The target is a gammaproteobacterial alpha-ketoglutarate-dependent dioxygenase of the AlkB family, or possibly one domain of it.

Target sequence: MAYCRTFEIETLAPNKEQLTADIWWQPKFLSSVCASQLFEQLKKEIIWEQPQIRMFGKMVRIPRLQAWYGDDSATYQYSGLTNQPHPWTDTLLALKTELAAYLQQPLNSVLINLYRDGEDSMGWHRDNEKELGERPLIVSISLGTPRRFLLKNRKTDERIERLLTPGSLLVMEGDSQEIWLHSVPKMKRVLSSRINLTFRYIHP

The starting design is a 74-residue minibinder: MTKEEFKALLKKKLGLDDDEVEELLEMMGDVDIENLSDEILEEVIEIAMNRFGLSKSPKAYAKAVKEFREEVRK

Modelled complex:
């Protein structure tokens, strides 16, 4: 199993960057080799779907592929449906366990987005589902091709941009989802894929 | 109102920039802007508030939303 040795990264003085008071980024959380192996493995093992969501009275397909894994108890309502995650794979469970230990915080689910190429995107949003509770911890691992990640302050219009590279860790915590919107814009010249793993804790 | 008038109103009252207006219009698709239902209008407002909600105090935002509703229903 392509199991990352994140503990060794911790002992090698990780290169964290504080983007806001509540958002930080670690570009070399996973080694290049580990990130590449995980990308190929997850692309094959994940059961990808392209969900439809209700927008303005009609069902539209989201501009990416998606999958959801987690504990049996990590359920929530979305678009009028009760959603049940797939059971953890060995790979995803190992990642969750390592991240929870690294951050000293519980995690019970992972939402996985596959951006097939630069035409896939994620519009401005915040993670504000009620099942996440107040001040949610949102832990993101990027794999595959680098993609632009944008932050926009809801009150001041301050903007921050980072190119999320493979193997990087992005952590949003505290009041981040109250203060900041985030997006993954289209990048028309990008022809290869990105997998993003977003680990969260879903309150039953 | 026309589509161009609606775009201008989104920018003027709700503070959306050009990219945000185009993203919102893409999400709306072929919705009849001249005959917006109450449900669609409230969805526009919710998205503007929760996804794009820029540079406004809570009091100023509530005023802007009220004025936006009034202009749409004129």
């Amino acid at each position: 199993m392509a199991y990352c040795r994140t503990f060794e990264i911790e002992t090698l003085a990780p290169n964290k960057e504080q983007l806001t008071a509540d958002i930080w980024w670690q570009p070399k959380f996973l080694s290049s080799v580990c990130a590449s192996q995980l990308f190929e493995q997850l692309k094959k093992e994940i059961i990808w779907e392209q969900p439809q969501i209700r927008m303005f009275g009609k069902m539209v397909r989201i501009p990416r592929l998606q999958a959801w894994y987690g504990d049996d108890s990590a359920t929530y309502q979305y678009s009028g449906l009760t959603n049940q995650p797939h059971p953890w794979t060995d790979t995803l469970l190992a990642l969750k366990t390592e991240l929870a230990a690294y951050l000293q915080q519980p995690l019970n689910s992972v939402l996985i987005n596959l951006y097939r190429d630069g035409e896939d995107s994620m519009g401005w949003h915040r993670d504000n589902e009620k099942e996440l509770g107040e001040r949610p911890l949102i832990v993101s691992i990027s794999l595959g091709t680098p993609r632009r990640f944008l932050l926009k302050n809801r009150k001041t219009d301050e903007r921050i941009e980072r190119l999320l590279t493979p193997g990087s860790l992005l952590v949003m915590e505290g009041d981040s989802q109250e203060i900041w919107l985030h997006s993954v814009p289209k990048m028309k010249r990008v022809l290869s894929s990105r997998i993003n793993l977003t680990f969260r804790y879903i309150h039953p | 109102m026309t589509k161009e008038e609606f775009k201008a109103l989104l920018k003027k009252k709700l503070g959306l920039d050009d990219d945000e207006v185009e993203e919102l219009l893409e999400m709306m698709g072929d919705v009849d802007i001249e005959n917006l239902s109450d449900e669609i209008l409230e969805e526009v407002i919710e998205i503007a508030m929760n996804r794009f909600g820029l540079s406004k105090s809570p009091k100023a935002y509530a005023k802007a939303v009220k004025e936006f509703r009034e202009e749409v229903r004129k």

The target's site includes a loop bearing F56, another running from G123 to R126, and the basic residues K58, K152, R154 and R159. The binder approaches with its second and third helices and nearby loops. Every structure and verdict here is computed, and none is measured.

Each mutant is built from the incumbent, the best design so far, and compared with it. Swapped positions always belong to the binder.

## Mutant 1

Problem: The swaps are M to K at position 27 and L to S at position 54. M27 rests against target M55 and F56, while L54 grazes target R154. What happens?

Solution: The pair is predicted to weaken binding, and no reliable pose emerges. A charge beside hydrophobic target residues may be costly, though neither swap is tested alone.

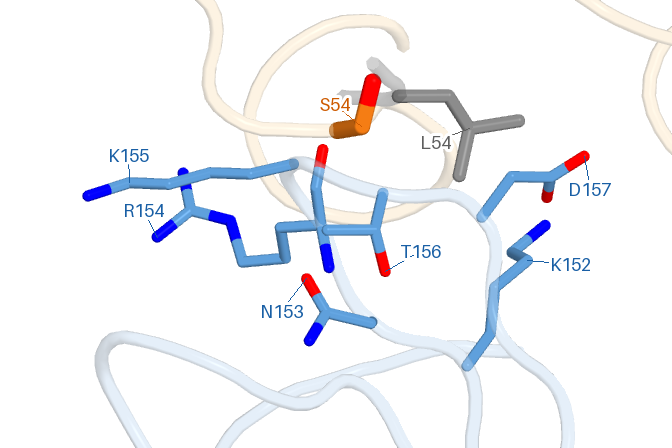
L to S at position 54, overlaid on the incumbent's pose near target R154, with the old side chain gray, the new orange and the target blue. In every panel, a dashed line is a polar contact in that particular model; the description keeps to bonds found in a majority of the models.

## Mutant 2

Problem: R51 lies against target W124 and hydrogen-bonds to its backbone; S55 shares a backbone hydrogen bond with target R154. How do R to Q at position 51 and S to Y at position 55 fare?

Solution: The modelled interaction gets stronger, making this the incumbent. Q51 keeps the hydrogen bond, Y55 only brushes the target, and binder D19 gains a salt bridge to target R159. Shedding positive charge may suit this basic site, but the credit cannot be divided.

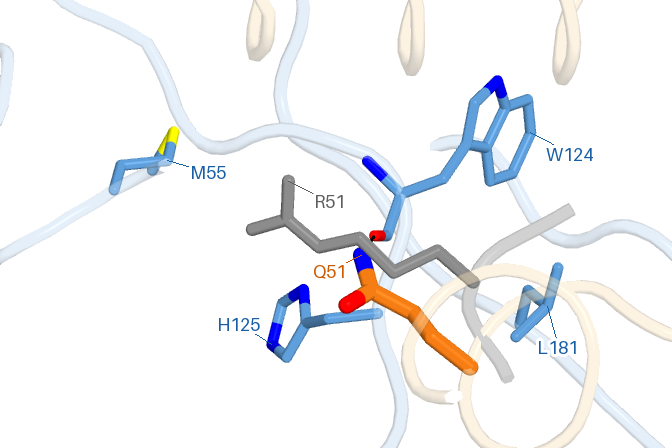
R to Q at position 51, with target W124, H125 and L181.

## Mutant 3

Problem: Take D to E at position 17, N to M at position 50, F to K at position 52 and Y to H at position 55. D17 pairs with target K152 and R159, N50's backbone bonds to target R126, F52 contacts target W124, and Y55 skims target R154. Better or worse?

Solution: The mutant is far inferior by the score, with no dependable pose. K52 might sit poorly beside tryptophan, but any swap could contribute.

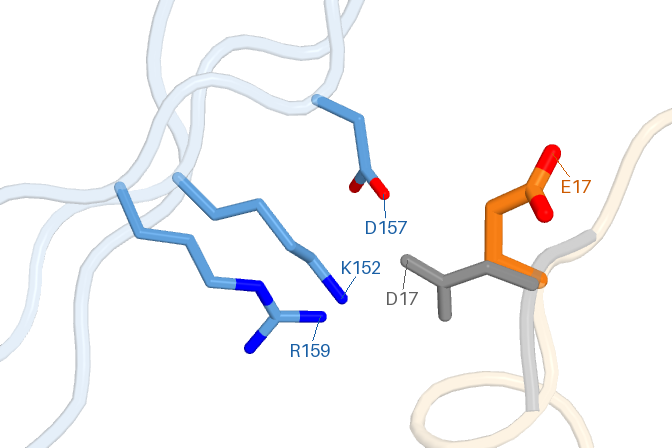
D to E at position 17, overlaid on the incumbent's pose near target K152, D157 and R159.

## Mutant 4

Problem: E43 lies against target F56 and bonds to its backbone; Q51 bonds to the backbone of target W124. What follows from E to Y at position 43 and Q to V at position 51?

Solution: The swaps are predicted to weaken binding greatly, leaving placement uncertain. Neither new side chain is likely to reproduce the old hydrogen bond.

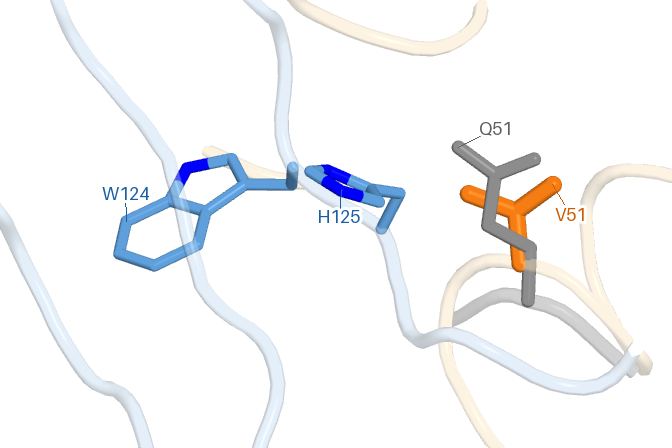
Q to V at position 51, overlaid on the incumbent's pose near target W124 and H125.

## Mutant 5

Problem: This mutant has D to N at position 17, E to M at position 43, I to L at position 47 and N to P at position 50. D17 pairs with target K152 and R159, E43 and I47 touch target F56, and N50's backbone bonds to target R126. What is the verdict?

Solution: The modelled interaction gets much weaker, and no trustworthy pose is found. Lost charges or a proline distorting the third helix could be responsible.

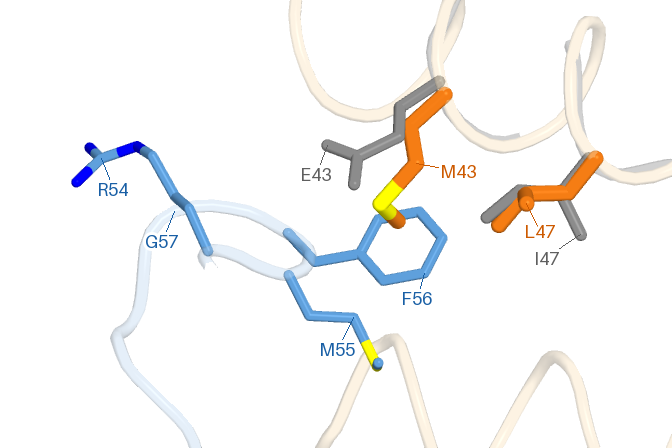
E to M at position 43 and I to L at position 47, overlaid on the incumbent's pose near target F56.

## Mutant 6

Problem: Consider D to E at position 19, E to L at position 20, V to A at position 44 and R to K at position 69. D19 pairs with target R159, E20 pairs with target K152, V44 touches target F56, and R69 has no stable contact. Gain or loss?

Solution: This set is predicted to strengthen binding and becomes the incumbent. The longer E19 bridges target K152 and R159 and also hydrogen-bonds to target W124. L20 nestles against target W124 and L181. A44 still touches target F56, and K69 remains unengaged. Plausibly, E19 takes over the charge pairing while L20 covers hydrophobic surface.

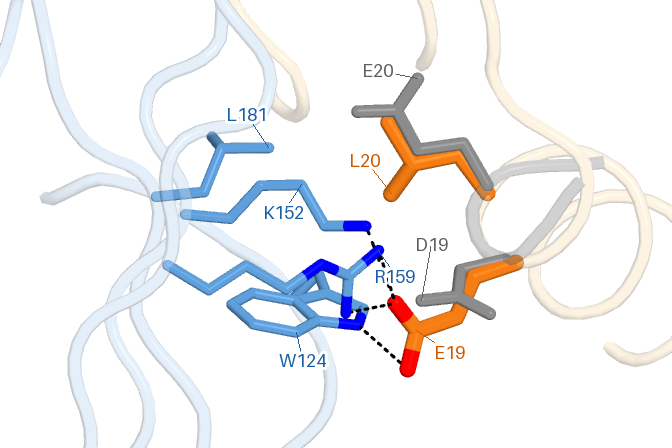
D to E at position 19 and E to L at position 20, with target W124, K152, R159 and L181.

## Mutant 7

Problem: M27 contacts target M55 and F56, and G53's backbone bonds to target R154. What do M to F at position 27 and G to D at position 53 do?

Solution: The modelled interaction gets far weaker. Both positions keep their contacts, but binder L24 loses target F56. The rigid ring may crowd its neighbour, or the loop may need glycine's flexibility.

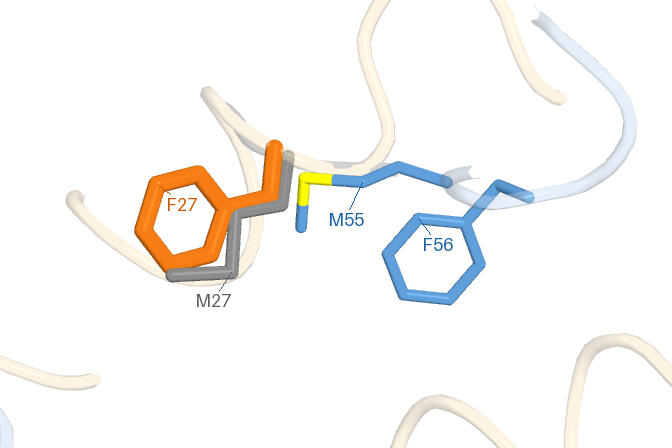
M to F at position 27, with target M55 and F56.

## Mutant 8

Problem: F52 leans on target W124, and Y55 grazes target R154. How do F to G at position 52 and Y to W at position 55 compare?

Solution: By the score, little changes, and the incumbent stays. G52 makes a backbone hydrogen bond to target R154, W55 has no lasting contact, and binder Q51 shifts from target H125 to L181. These adjustments may offset the missing ring.

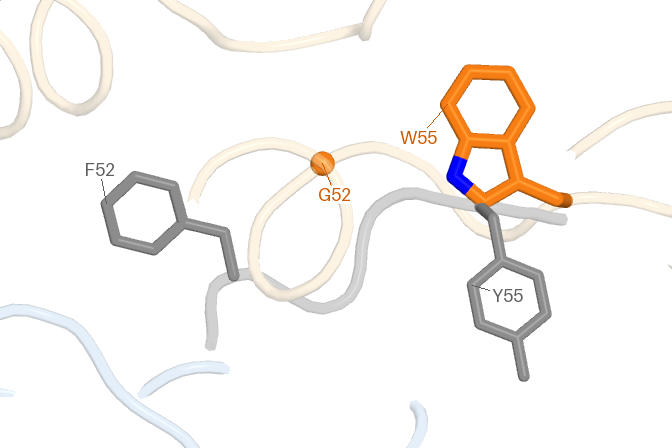
F to G at position 52 and Y to W at position 55, with the old binder overlaid on the new pose and no target residue close enough to draw.

## Mutant 9

Problem: E23 and Q51 both bond to the backbone of target W124; E23 also lies along target G123 and W124, and Q51 contacts target H125 and R126. What about E to N at position 23 with Q to E at position 51?

Solution: This mutant is inferior by the score. N23 hardly reaches target W124, and E51 bonds to target N128 instead. Asparagine is probably too short, and glutamate lacks glutamine's hydrogen-bond donor.

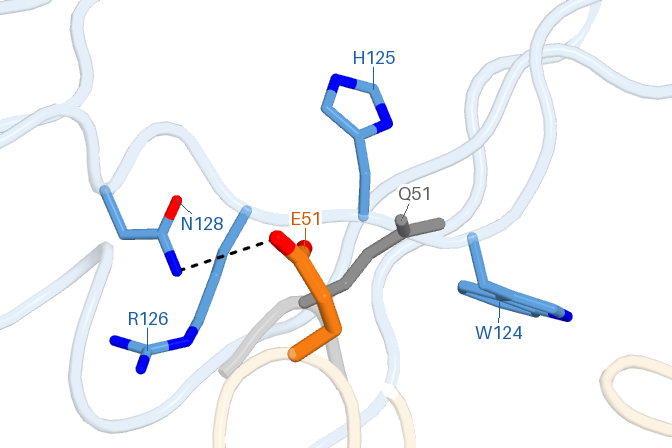
Q to E at position 51, with target W124, H125, R126 and N128.

## Mutant 10

Problem: The swaps are D to W at position 30, I to L at position 40, A to I at position 44 and F to A at position 52. D30 pairs with target K58, I40 and A44 touch target F56, and F52 touches target W124. Which way does it go?

Solution: They are predicted to weaken binding sharply. W30 spreads over target M55, F56, K58 and V60, L40 and I44 still touch target F56, and A52's backbone bonds to target R154. However, binder M27 loses target F56, suggesting that added bulk disturbs the existing fit.

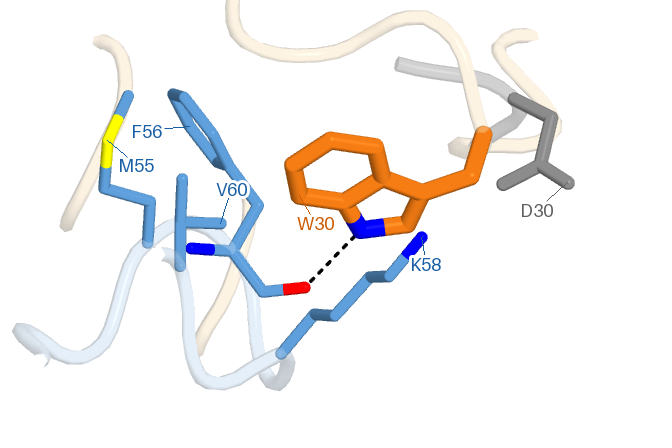
D to W at position 30, with target M55, F56, K58 and V60.

## Mutant 11

Problem: D30 pairs with target K58; E43 contacts target M55 and F56. What comes of D to E at position 30 and E to N at position 43?

Solution: The modelled interaction gets much weaker. E30 finds no stable partner, N43 keeps target F56 but loses M55, and binder D17 loses target R159. Side-chain length may matter at either position.

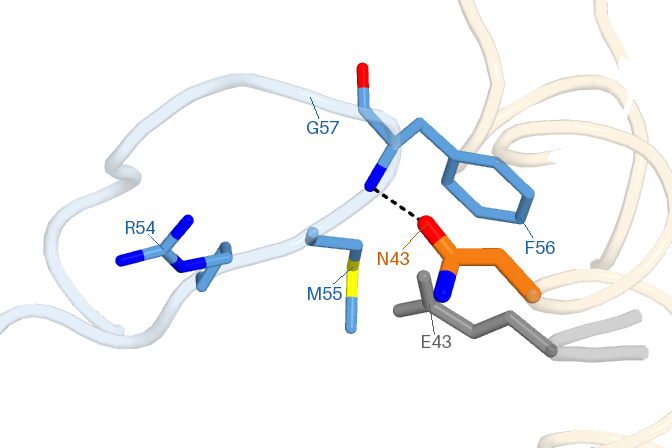
E to N at position 43, with target M55 and F56.

## Mutant 12

Problem: Try D to E at position 17, E to R at position 19, E to D at position 23 and G to Q at position 53. D17 and E19 pair with target K152 and R159, E23 bonds to target W124, and G53 to target R154. What results?

Solution: The mutant is far inferior by the score and has no convincing pose. Repulsion between R19 and the target's positive charges is a likely contributor.

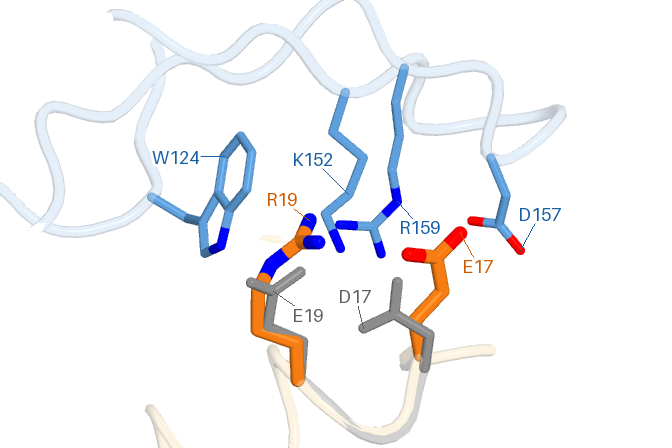
D to E at position 17 and E to R at position 19, overlaid on the incumbent's pose near target K152 and R159.

## Mutant 13

Problem: E19 engages target W124, K152 and R159, while E43 contacts target M55 and bonds to target F56's backbone. How do E to D at position 19 and E to P at position 43 perform?

Solution: The pair is predicted to weaken binding greatly. D19 keeps the salt bridges but loses target W124, and P43 touches target F56 without the hydrogen bond. Binder L24, D30 and Q51 also lose contacts, perhaps because proline distorts the helix.

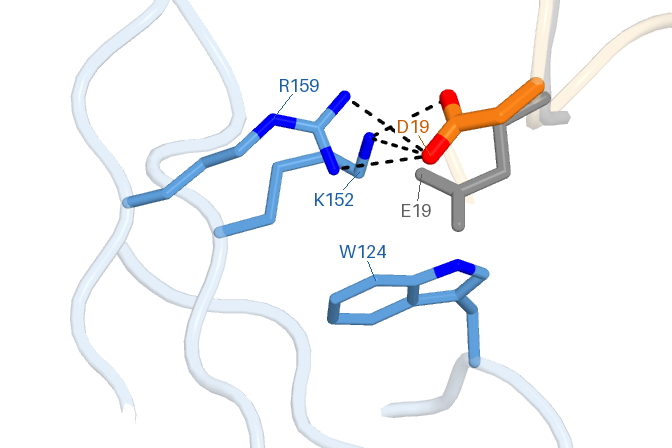
E to D at position 19, with target W124, K152 and R159.

## Mutant 14

Problem: Here come D to E at position 17, L to I at position 20, I to N at position 40 and L to R at position 54. D17 pairs with target K152 and R159, L20 touches target W124 and L181, I40 touches target F56, and L54 brushes target R154. Stronger or weaker?

Solution: The modelled interaction gets far weaker, with no reliable placement. Polar N40 beside an aromatic ring and R54 beside another arginine are both suspects.

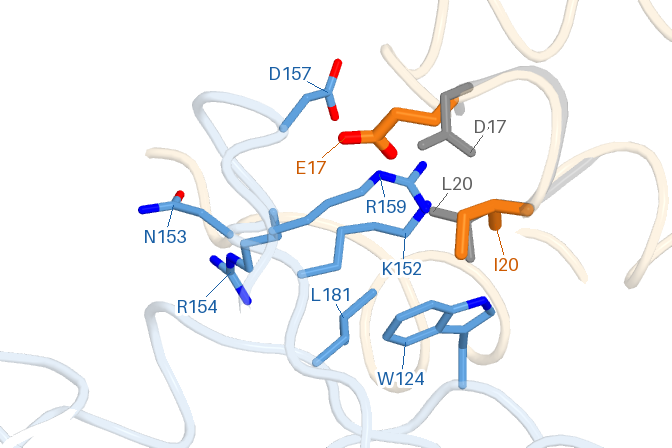
L to I at position 20 and D to E at position 17, overlaid on the incumbent's pose near target W124, R159 and L181.

## Mutant 15

Problem: M28 and I40 touch target F56, F52 touches target W124, and G53 bonds to target R154. What happens with M to V at position 28, I to F at position 40, F to L at position 52 and G to W at position 53?

Solution: By the score this is much inferior, and the pose is uncertain. The reshaped side chains may fit poorly despite being hydrophobic.

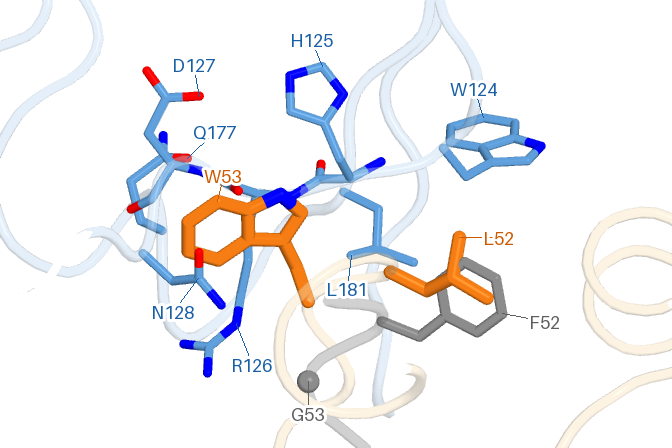
G to W at position 53 and F to L at position 52, overlaid on the incumbent's pose near target W124 and L181.

## Mutant 16

Problem: E23 lies along target G123 and W124, and N50's backbone bonds to target R126 and N128. What do E to R at position 23 and N to Q at position 50 bring?

Solution: The swaps are predicted to weaken binding considerably. R23 only skims its partners, Q50 loses target N128, and binder Q51 loses its bond to target W124. Arginine may be unwelcome so near the target's basic patch.

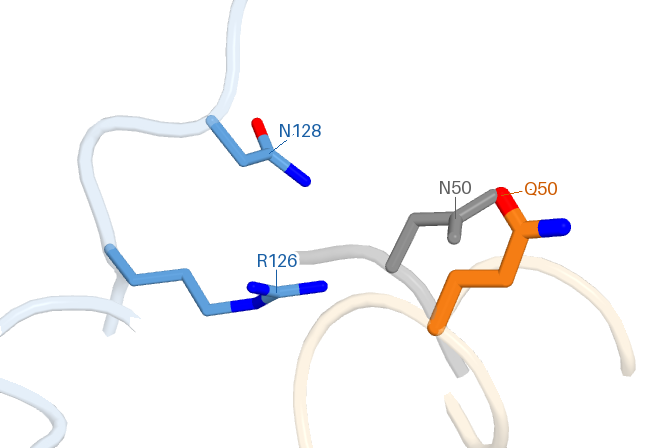
N to Q at position 50, with target R126 and N128.

## Mutant 17

Problem: Q51 contacts target W124, H125 and R126, while Y55 brushes target R154. How do Q to R at position 51 and Y to G at position 55 fare?

Solution: The modelled interaction is about the same, so the incumbent remains. R51 keeps target W124 and H125, and G55 makes no lasting contact. Apparently either hydrogen-bond donor serves at position 51 in this background, so charge alone is a doubtful explanation for mutant 2.

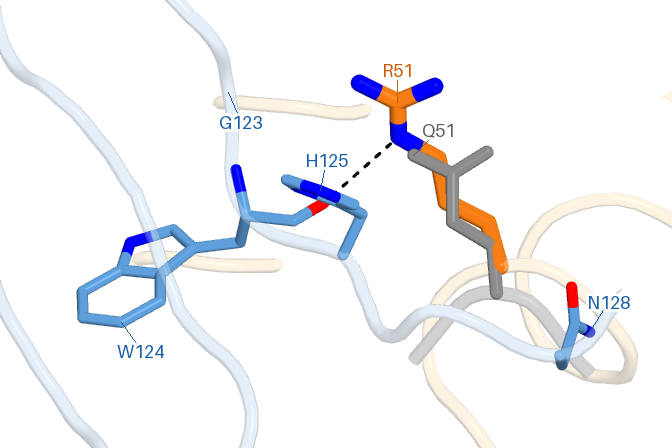
Q to R at position 51, with target W124 and H125.

## Mutant 18

Problem: E23 lies along target G123 and W124, bonding to the latter's backbone; S57 has no stable contact. What about E to Q at position 23 with S to D at position 57?

Solution: The mutant is superior by the score and becomes the incumbent. Q23 keeps the same contacts and D57 gains none, so the contacts do not explain the improvement.

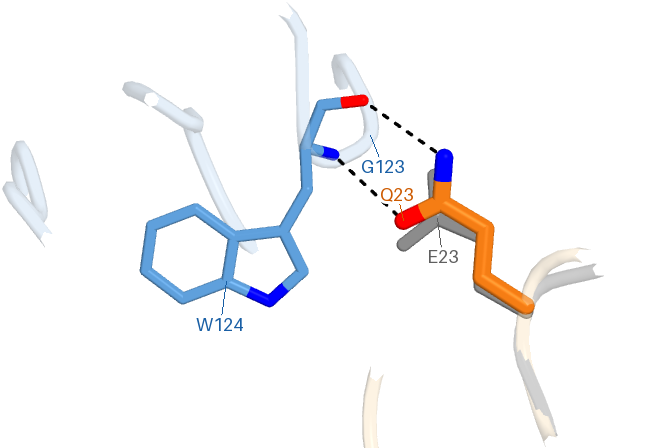
E to Q at position 23, with target G123 and W124.

## What the target wants

The best design carries the swaps of mutants 2, 6 and 18. It has a confidently modelled interface and is far superior to the start by the score.

Final sequence: MTKEEFKALLKKKLGLDDELVEQLLEMMGDVDIENLSDEILEEAIEIAMNQFGLYKDPKAYAKAVKEFKEEVRK

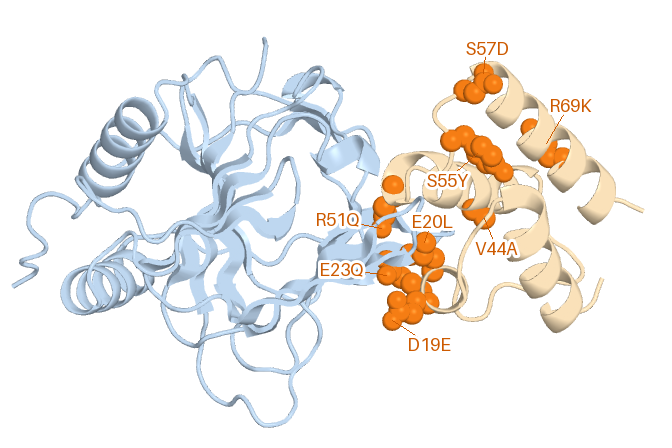
The final complex, target pale blue and binder pale orange, with side chains that differ from the start as orange spheres.

The predictions favor surrounding target F56 with hydrophobic binder residues L24, M27, M28, I40, A44 and I47, while E43 bonds to its backbone. Around target W124, they favor leucine at position 20 and side chains long enough to hydrogen-bond to the target backbone: glutamine or glutamate at 23, glutamine or arginine at 51. Binder D17 and E19 supply acids for target K152 and R159, and the backbone at positions 50 to 52 meets target R126, N128 and R154. Position 55 appears tolerant, and F52's ring may be dispensable.

Because swaps always come in groups, the warnings are inferences. The predictions disfavor extra bulk or buried polarity around target F56, positive charge at positions 19 and 23, shorter side chains at 23 and 43, proline in the third helix, and replacing binder D17, N50 or G53.